# Fitting a helical minibinder to Gene 55 protein

The surface this binder covers on Gene 55 protein is mostly helical and largely hydrophobic, with several acidic side chains and a loop bearing a tyrosine. The binder is a 65-residue miniprotein with three helices. All structures here are predicted, and every effect on binding is computed from their interfaces rather than measured.

Target sequence: MSILTTAEEIINGQRAQDYGDAKENHERIATLWGAYKRGVEFTPEDVAVMMILLKIARFMENGYHQDTVVDIAGYAGVLEKMQLPEDERYPKGPRQWDTLLDVPADVKTVTNATGVKWIYYPNGLHHTKVGKRRWSGGNASSHEERMRGPFTEVAE

Starting binder: SRSSSEERRALLALAEAFRNVKEYLEKRGDESSEVLRVLKEAFEEIKEYFAESGNPEVKEIVLSL

Predicted structure:
């Protein structure tokens, strides 16, 4: 059990940004390979597998080098994350919306781009109607500042 | 020279990587493919490399894989 956890810890040490960059690069490589090898459609997953094969060949020729192992583990991590549903690939950030109108009914509290806190209406003396919902809060130095998106979900 | 902790981590990372590739190929329905055969042979050679290090902990991991 800890053996599998150790390998996963190496892979999951990558940031979500590093995964996104790698996936985009794999998509670009797949497009280039498909343009070169006509009649074959490459996927980003195919790219990851073929890069792993390249690094394994390097290992078999040159023996152990830490960067070879790190590269193999990195490509395998990208491959694994591609197999996951998007909402499971990396830790979710808080949800965001451009306007209060876009905020789903299940969200009670958001903070706007300037740090202004908005609470779905129950009790405030100050409220703003946006669509069918009333929001309490939004105090700021100006109306523009309190309404500036994006609006970020605040966990309870 | 490399520490036994480094060798252990490297071997485990490689084992996980091979598992991920194997699972991907199996999902694709390519279980009997030449690629899977070559990967299995390569991983056996890599395990042999680590077993030759003389580290008992690493050798025990090789035997479990």
């Amino acid at each position: 059990m800890s053996i599998l956890t150790t390998a996963e810890e190496i892979i999951n040490g990558q940031r979500a940004q590093d995964y996104g960059d790698a996936k985009e690069n794999h998509e670009r490589i797949a497009t280039l390979w498909g343009a070169y090898k006509r009649g074959v459609e490459f996927t980003p997953e195919d790219v990851a597998v073929m890069m792993i094969l390249l690094k394994i060949a390097r290992f078999m020729e040159n023996g152990y080098h830490q960067d070879t192992v790190v590269d193999i583990a990195g490509y395998a991590g990208v491959l694994e994350k591609m197999q996951l549903p998007e909402d499971e690939r990396y830790p979710k950030g808080p949800r965001q919306w451009d306007t209060l109108l876009d905020v789903p009914a299940d969200v009670k509290t958001v903070t706007n781009a300037t740090g202004v806190k908005w609470i779905y209406y129950p009790n405030g003396l100050h409220h703003t109607k946006v669509g069918k919902r009333r929001w309490s809060g939004g105090n700021a130095s100006s109306h523009e500042e309190r309404m500036r998106g994006p609006f970020t979900e605040v966990a309870e | 020279s490399r520490s036994s902790s480094e060798e252990r981590r490297a071997l485990l990372a490689l084992a996980e990587a091979f598992r991920n590739v194997k699972e991907y190929l199996e999902k694709r329905g390519d279980e009997s493919s030449e690629v899977l055969r070559v990967l299995k042979e390569a991983f056996e050679e890599i395990k042999e490399y680590f077993a030759e290090s003389g580290n008992p902990e690493v050798k025990e991991i090789v035997l479990s894989l």

Edits are always in the binder, and each mutant is built from and compared with the current lead. At first that is the starting design, which cannot be placed reliably on the target.

## Helix 1 and the target's helical face

The first mutant, R8→F, A13→V and V35→I, is predicted to be neutral. Despite the added hydrophobic bulk, its position on the target remains uncertain, and the starting design stays.

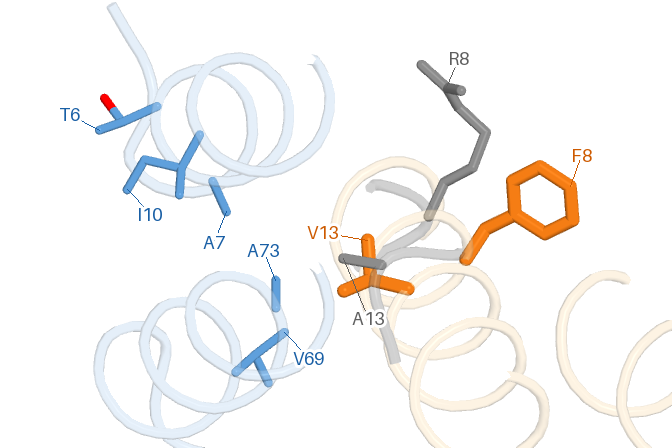
Binder edits A13→V and R8→F with target T6, A7, I10, V69 and A73, showing old side chains in gray, new ones in orange and target residues in blue. Throughout, dashed lines are the polar contacts of just the one model drawn; the text follows the consensus of the predictions, so the two can differ.

R2→I with A17→S is expected to enhance affinity and becomes the current lead. A defined complex now appears: binder I2 rests against target Y64, while binder S17 grazes target I72, A73 and A76. Isoleucine against an aromatic ring is a plausible gain, but the edits are not tested separately.

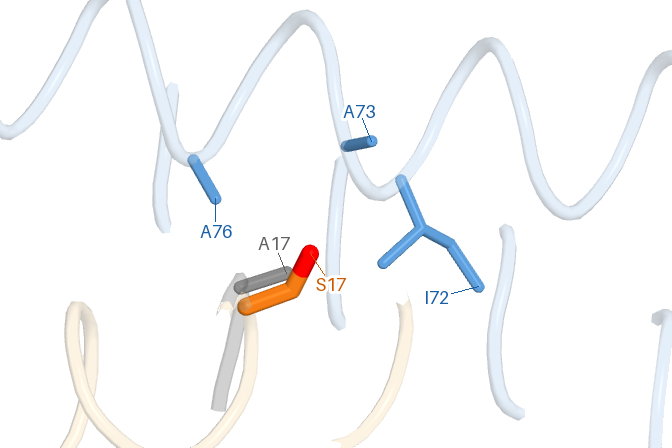
Binder edit A17→S with target I72, A73 and A76.

## The hydrophobic ridge and the target's Y64 loop

Combining F18→A, L39→I and A42→L underperforms in silico. Binder position 18 loses target I56, and position 39 loses target L53. Binder L42 meets I56 more fully than alanine does, and binder L12 and E16 pick up target I3 and I11, apparently without compensating. Removing the large F18 ring is a likely cost.

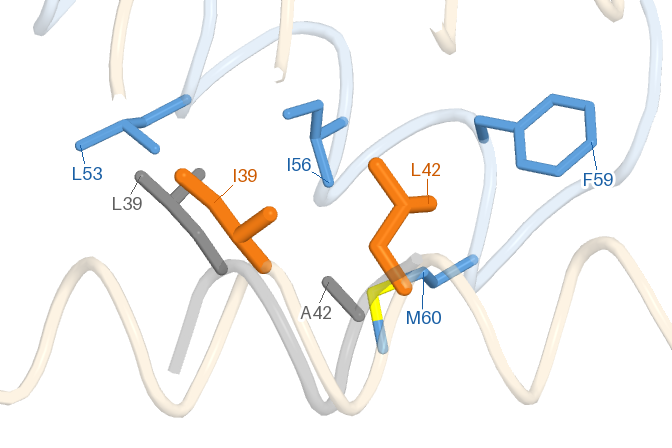
Binder edits A42→L and L39→I with target L53, I56, F59 and M60.

The mutant with A10→I, I46→R and Y49→A is predicted to bind far more weakly, and has no reliable placement. In the current lead, A10 sits against target Y64 and V69, I46 against target F59, and Y49 against both aromatic rings. Crowding a small site, burying a charge and removing a ring could each contribute.

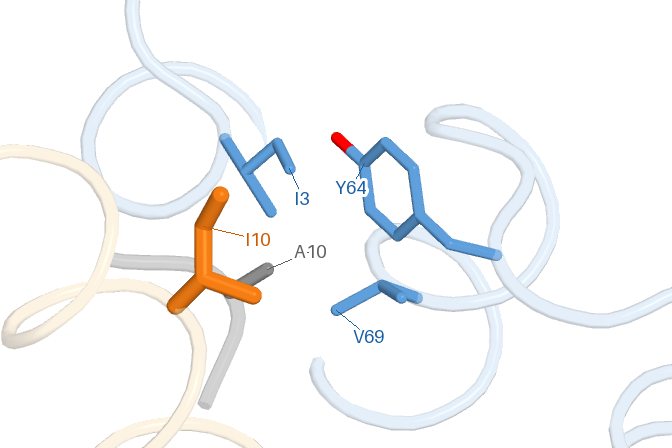
Binder edit A10→I with target I3, Y64 and V69.

E6→N, K27→T and E45→A together are expected to reduce affinity sharply. Before the edits, binder E6 lies against and hydrogen-bonds to target Y64, binder E45 contacts target M60, and binder K27 has no consistent partner. Afterwards the complex is too uncertain to show which loss matters.

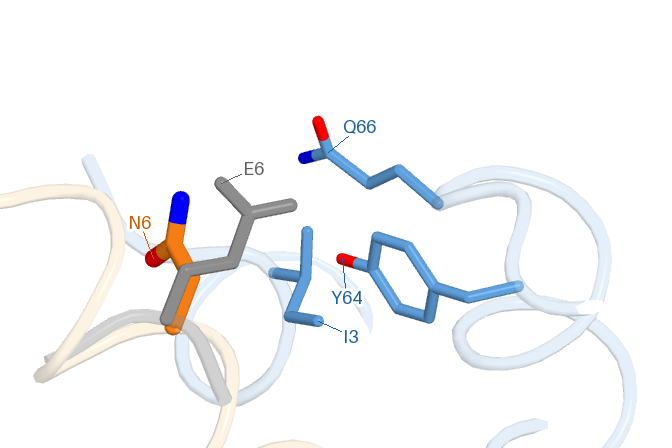
Binder edit E6→N with target I3, Y64 and Q66.

Pairing I2→F with I46→V is predicted to be harmful. The original isoleucines contact target Y64 and F59, respectively, whereas the mutant finds no convincing orientation. Both replacements are hydrophobic, so shape or reach may be the issue.

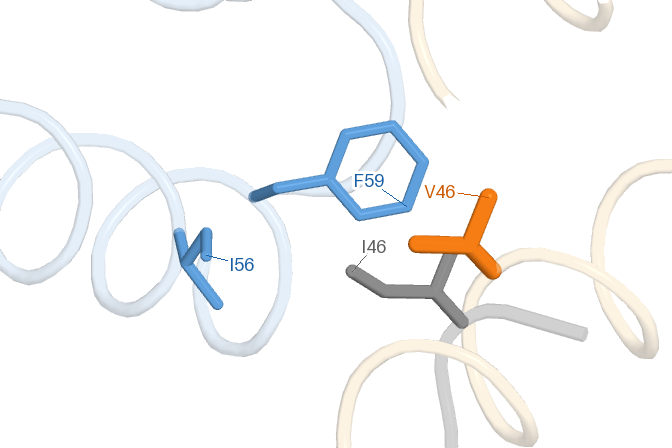
Binder edit I46→V with target I56 and F59.

## Helix 1 and the acidic edge

With Y24→Q and E45→Q, the design underperforms in silico by a wide margin. Binder Y24 normally spans target E45, V49, L79 and Q83, and the binder's own E45 meets target M60; the mutant has no dependable binding mode. Glutamine preserves glutamate's shape but cannot replace a broad aromatic face, which makes Y24→Q the likelier cause.

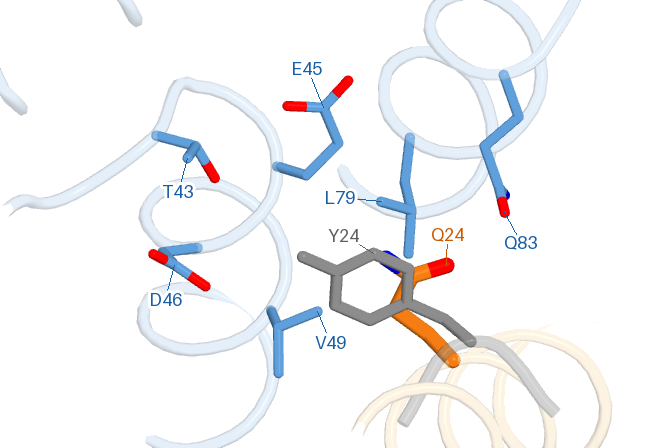
Binder edit Y24→Q with target T43, E45, D46, V49, L79 and Q83.

The next mutant, R9→D, E16→R and N20→I, is predicted to bind much more tightly and becomes the current lead. Binder E16 puts a negative charge near target E80, whereas R16 forms a salt bridge with it. Binder I20 settles onto target A76, L79 and E80, which asparagine only brushes. Binder position 9 moves from target L4 to S2 and I3.

The whole binder also shifts. Its Y24 gains hydrogen bonds to target T43 and D46, and its V35 reaches target F42, while its L39 leaves target L53 and its I46 and Y49 leave target F59. Relieved repulsion and better hydrophobic coverage are both reasonable explanations, but the credit belongs to the set.

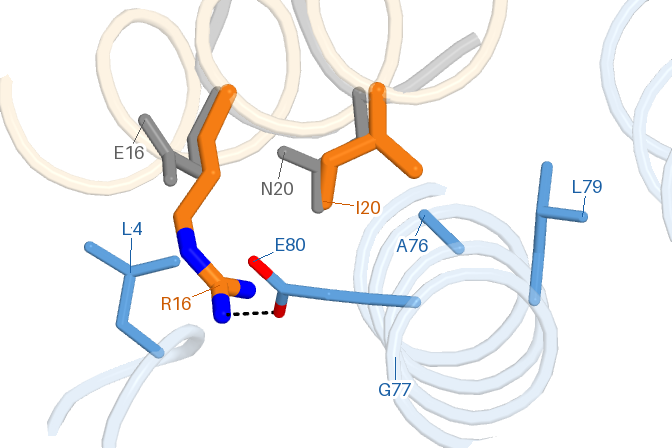
Binder edits N20→I and E16→R with target L4, A76, G77, L79 and E80.

## Helix 2 and its surroundings

E6→A, E34→D and V35→P are predicted to be harmless, but are not carried forward. Binder position 6 loses its hydrogen bond to target Y64, position 34 its glancing contact with target K37 and V40, and position 35 its packing with target F42 and D46. Binder L39 and A42 lose contacts too. In possible compensation, binder V21 reaches target V49, and binder I46 and Y49 return to target F59.

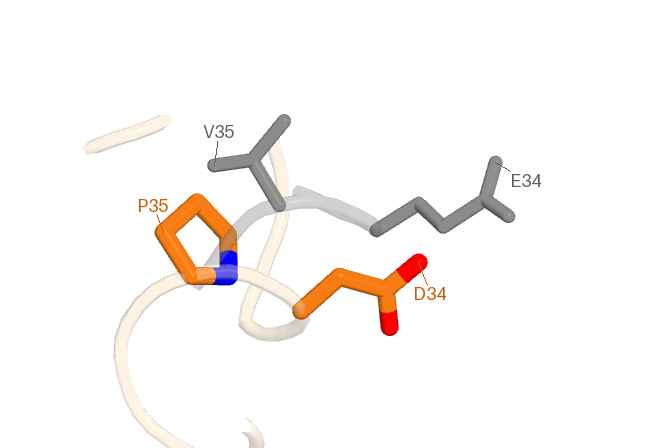
Binder edits V35→P and E34→D, with the old binder laid onto the new pose.

For R16→A, I46→A and F50→L, the prediction is weaker binding. The salt bridge to target E80 disappears and the binder shifts. Its position 46 trades target I56 and M60 for F59, and its position 50 trades F59 for target Y64. Binder E6 and D9 also lose target Y64 and S2. Every edit shrinks a side chain, so a poorer overall fit is plausible.

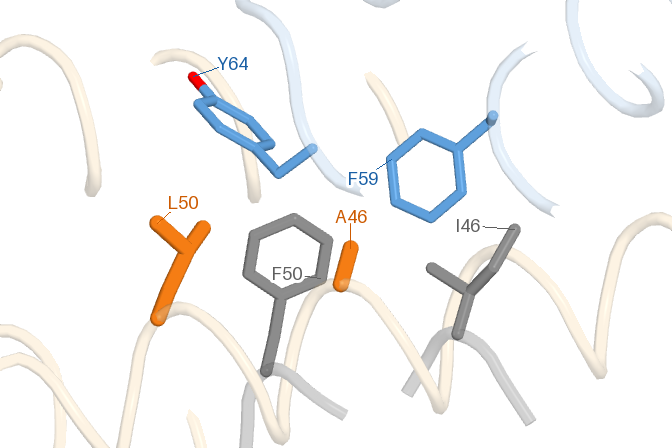
Binder edits I46→A and F50→L with target F59 and Y64, the old binder superimposed on the new pose.

E52→R with I61→F outperforms the current lead in silico and replaces it. Neither position has a consistent target contact, before or after. Elsewhere, binder V21, I46 and Y49 gain target V49, F59 and G63, respectively, while binder V35 and L39 leave target D46, and V35 also leaves target F42. The effect may be indirect; contacts at the edited sites do not explain it.

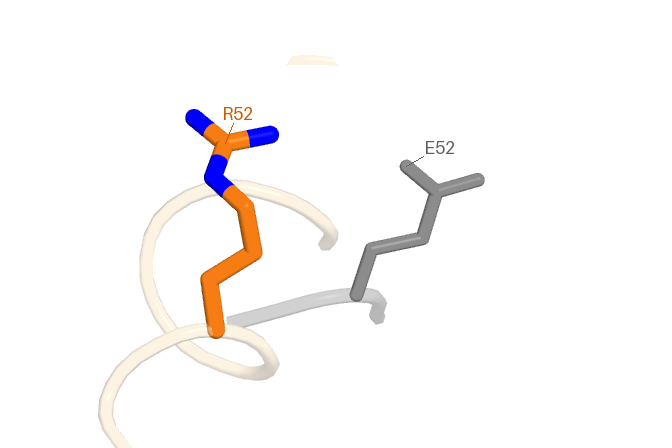
Binder edit E52→R, with the old binder overlaid on the new pose.

Introducing L14→Y, E45→R and I46→V is expected to reduce affinity. Binder Y14 keeps leucine's contacts with target V69 and I72 and adds target F59. Binder R45 skims F59 as well as target M60, and binder V46 still meets F59. However, binder E6 and D9 lose their hydrogen bonds to target Y64 and the I3 backbone, so the bulkier residue at 14 may be displacing helix 1.

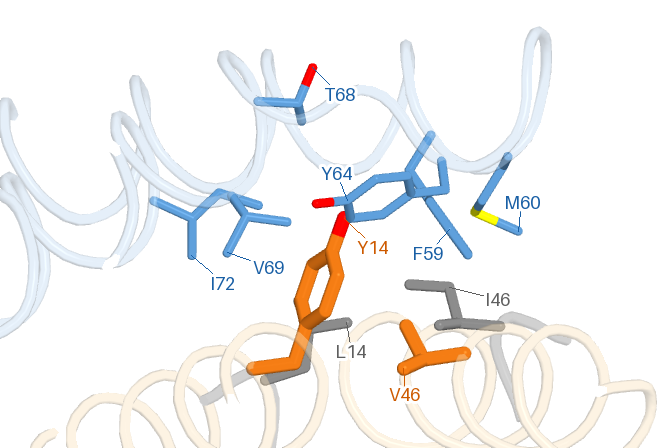
Binder edits L14→Y and I46→V with target F59, M60, Y64, T68, V69 and I72.

The charge reversals E26→R and E48→R leave predicted binding about the same, and the current lead stands. Neither site engages the target with either side chain, which probably explains the indifference.

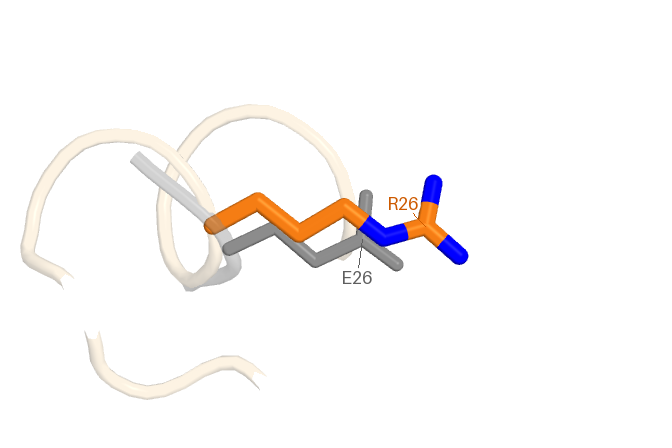
Close-up of binder edit E26→R.

R16→N, L39→I and I46→V are predicted to be harmless, without earning a place. Binder positions 39 and 46 keep target L53 and F59. Binder N16 loses target L4 and the E80 salt bridge, and binder D9 and A13 lose contacts at the target's N-terminus. The bridge thus looks dispensable here, suggesting that any earlier benefit at position 16 may come from removing glutamate.

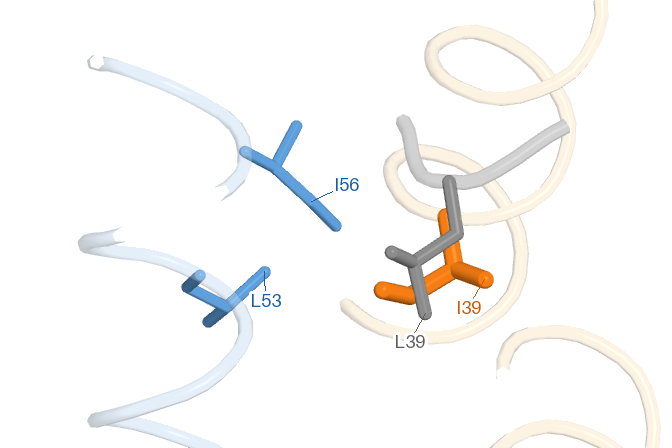
Binder edit L39→I with target L53 and I56.

## The flanks of the interface

Making E7→S and L63→A has no clear effect in silico, so neither is kept. The old and new side chains alike lack a steady partner on the target.

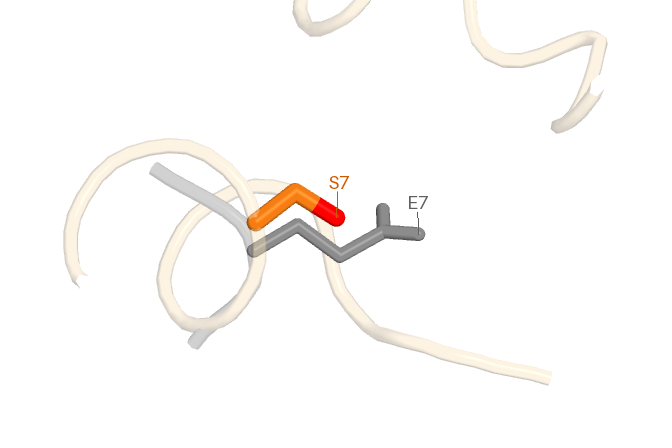
Close-up of binder edit E7→S.

A mutant carrying V35→W and F50→I is predicted to bind more weakly. Binder W35 lies against target V49 and M50, where valine only brushes target L53. Binder I50 retains target F59 but loses Y64. Binder A13, R16 and I46 gain contacts, yet binder E6 and D9 lose target Y64 and S2. The tryptophan may tilt the binder, or the ring at 50 may be missed.

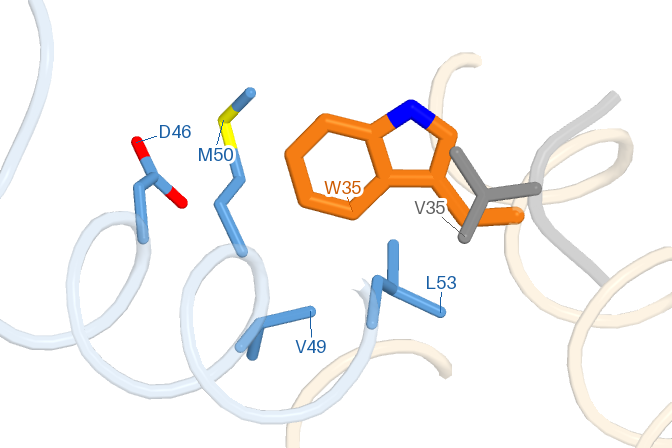
Binder edit V35→W with target D46, V49, M50 and L53.

E45→Q plus Y49→M roughly matches the current lead in silico and is set aside. Binder Q45 meets target M60 more fully. Binder M49 keeps target F59 but gives up tyrosine's contacts with target G63 and Y64, including a backbone hydrogen bond. A long hydrophobic side chain may suffice there, and tolerance of Q45 supports blaming Y24→Q for the earlier drop.

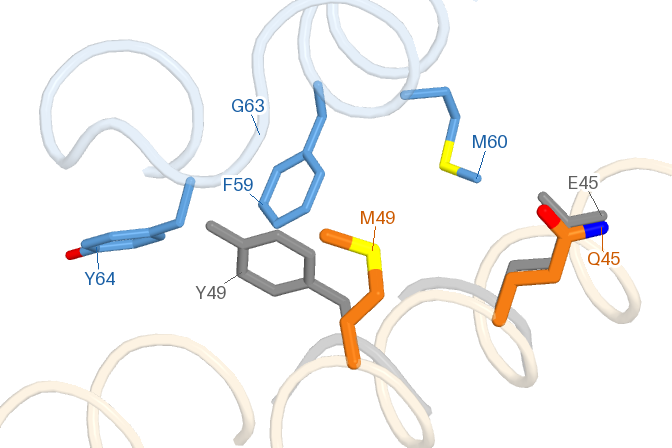
Binder edits Y49→M and E45→Q with target F59, M60, G63 and Y64.

The aromatic set E6→Y, D9→F and A13→Y is expected to leave affinity about unchanged, and is not adopted. Binder Y6 leaves target Y64 for S2 and the M1 backbone, while binder F9 swaps target S2 and I3 for a light touch on L4. Binder Y13 covers target L4, A7 and I11 and hydrogen-bonds to E8, where alanine meets I3 and L4. With binder R16 and V21 also losing packing, gains and losses may cancel.

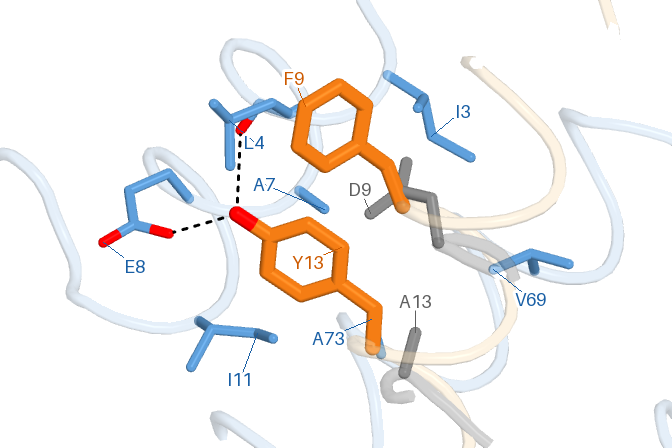
Binder edits A13→Y and D9→F with target I3, L4, A7, E8, I11, V69 and A73.

E6→A with S32→D is predicted to be neutral, leaving the current lead in place. Alanine loses the hydrogen bond and packing with target Y64, and binder loop position 32 has no regular partner either way. Once again, binder E6 appears optional.

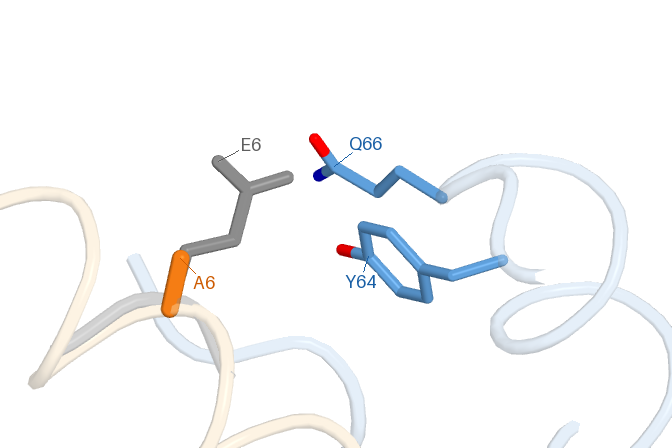
Binder edit E6→A with target Y64 and Q66.

## The interface as a whole

The best design carries R2→I, R9→D, E16→R, A17→S, N20→I, E52→R and I61→F. It is predicted to bind far more tightly than the start, with a confidently modelled interface.

Final binder: SISSSEERDALLALARSFRIVKEYLEKRGDESSEVLRVLKEAFEEIKEYFARSGNPEVKEFVLSL

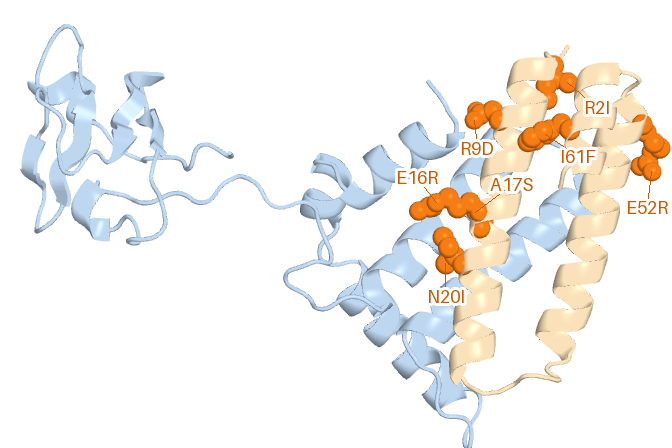
The final complex, with the target in pale blue, the binder in pale orange and side chains that differ from the start as orange spheres.

The predictions favor a long hydrophobic face on binder helix 1. That means a small A10 against target Y64 and V69, L14 against target V69 and I72, F18 against target I56, I20 against target A76 and L79, and an aromatic Y24 across target V49 and L79. Binder I2 adds packing on target Y64.

On helix 2, they favor hydrophobic residues at binder position 39, facing target L53, and at 46, 49 and 50, around target F59. Isoleucine at 39, valine at 46 and methionine at 49 are each tolerated in at least one combination, whereas both mutants that replace F50 underperform in silico.

Near the target's acidic residues, the models favor avoiding like charge: binder position 16 can be positive or neutral beside target E80, and binder R28 pairs with target D46. The hydrogen bonds from binder E6 and D9 look replaceable in the later designs.

The changes to be wary of are removing the rings at binder 18, 24 or 50, adding much bulk at 10, 14 or 35, and putting a charge at 46. Each was tested only alongside other edits, so these cautions are inferences from the predictions.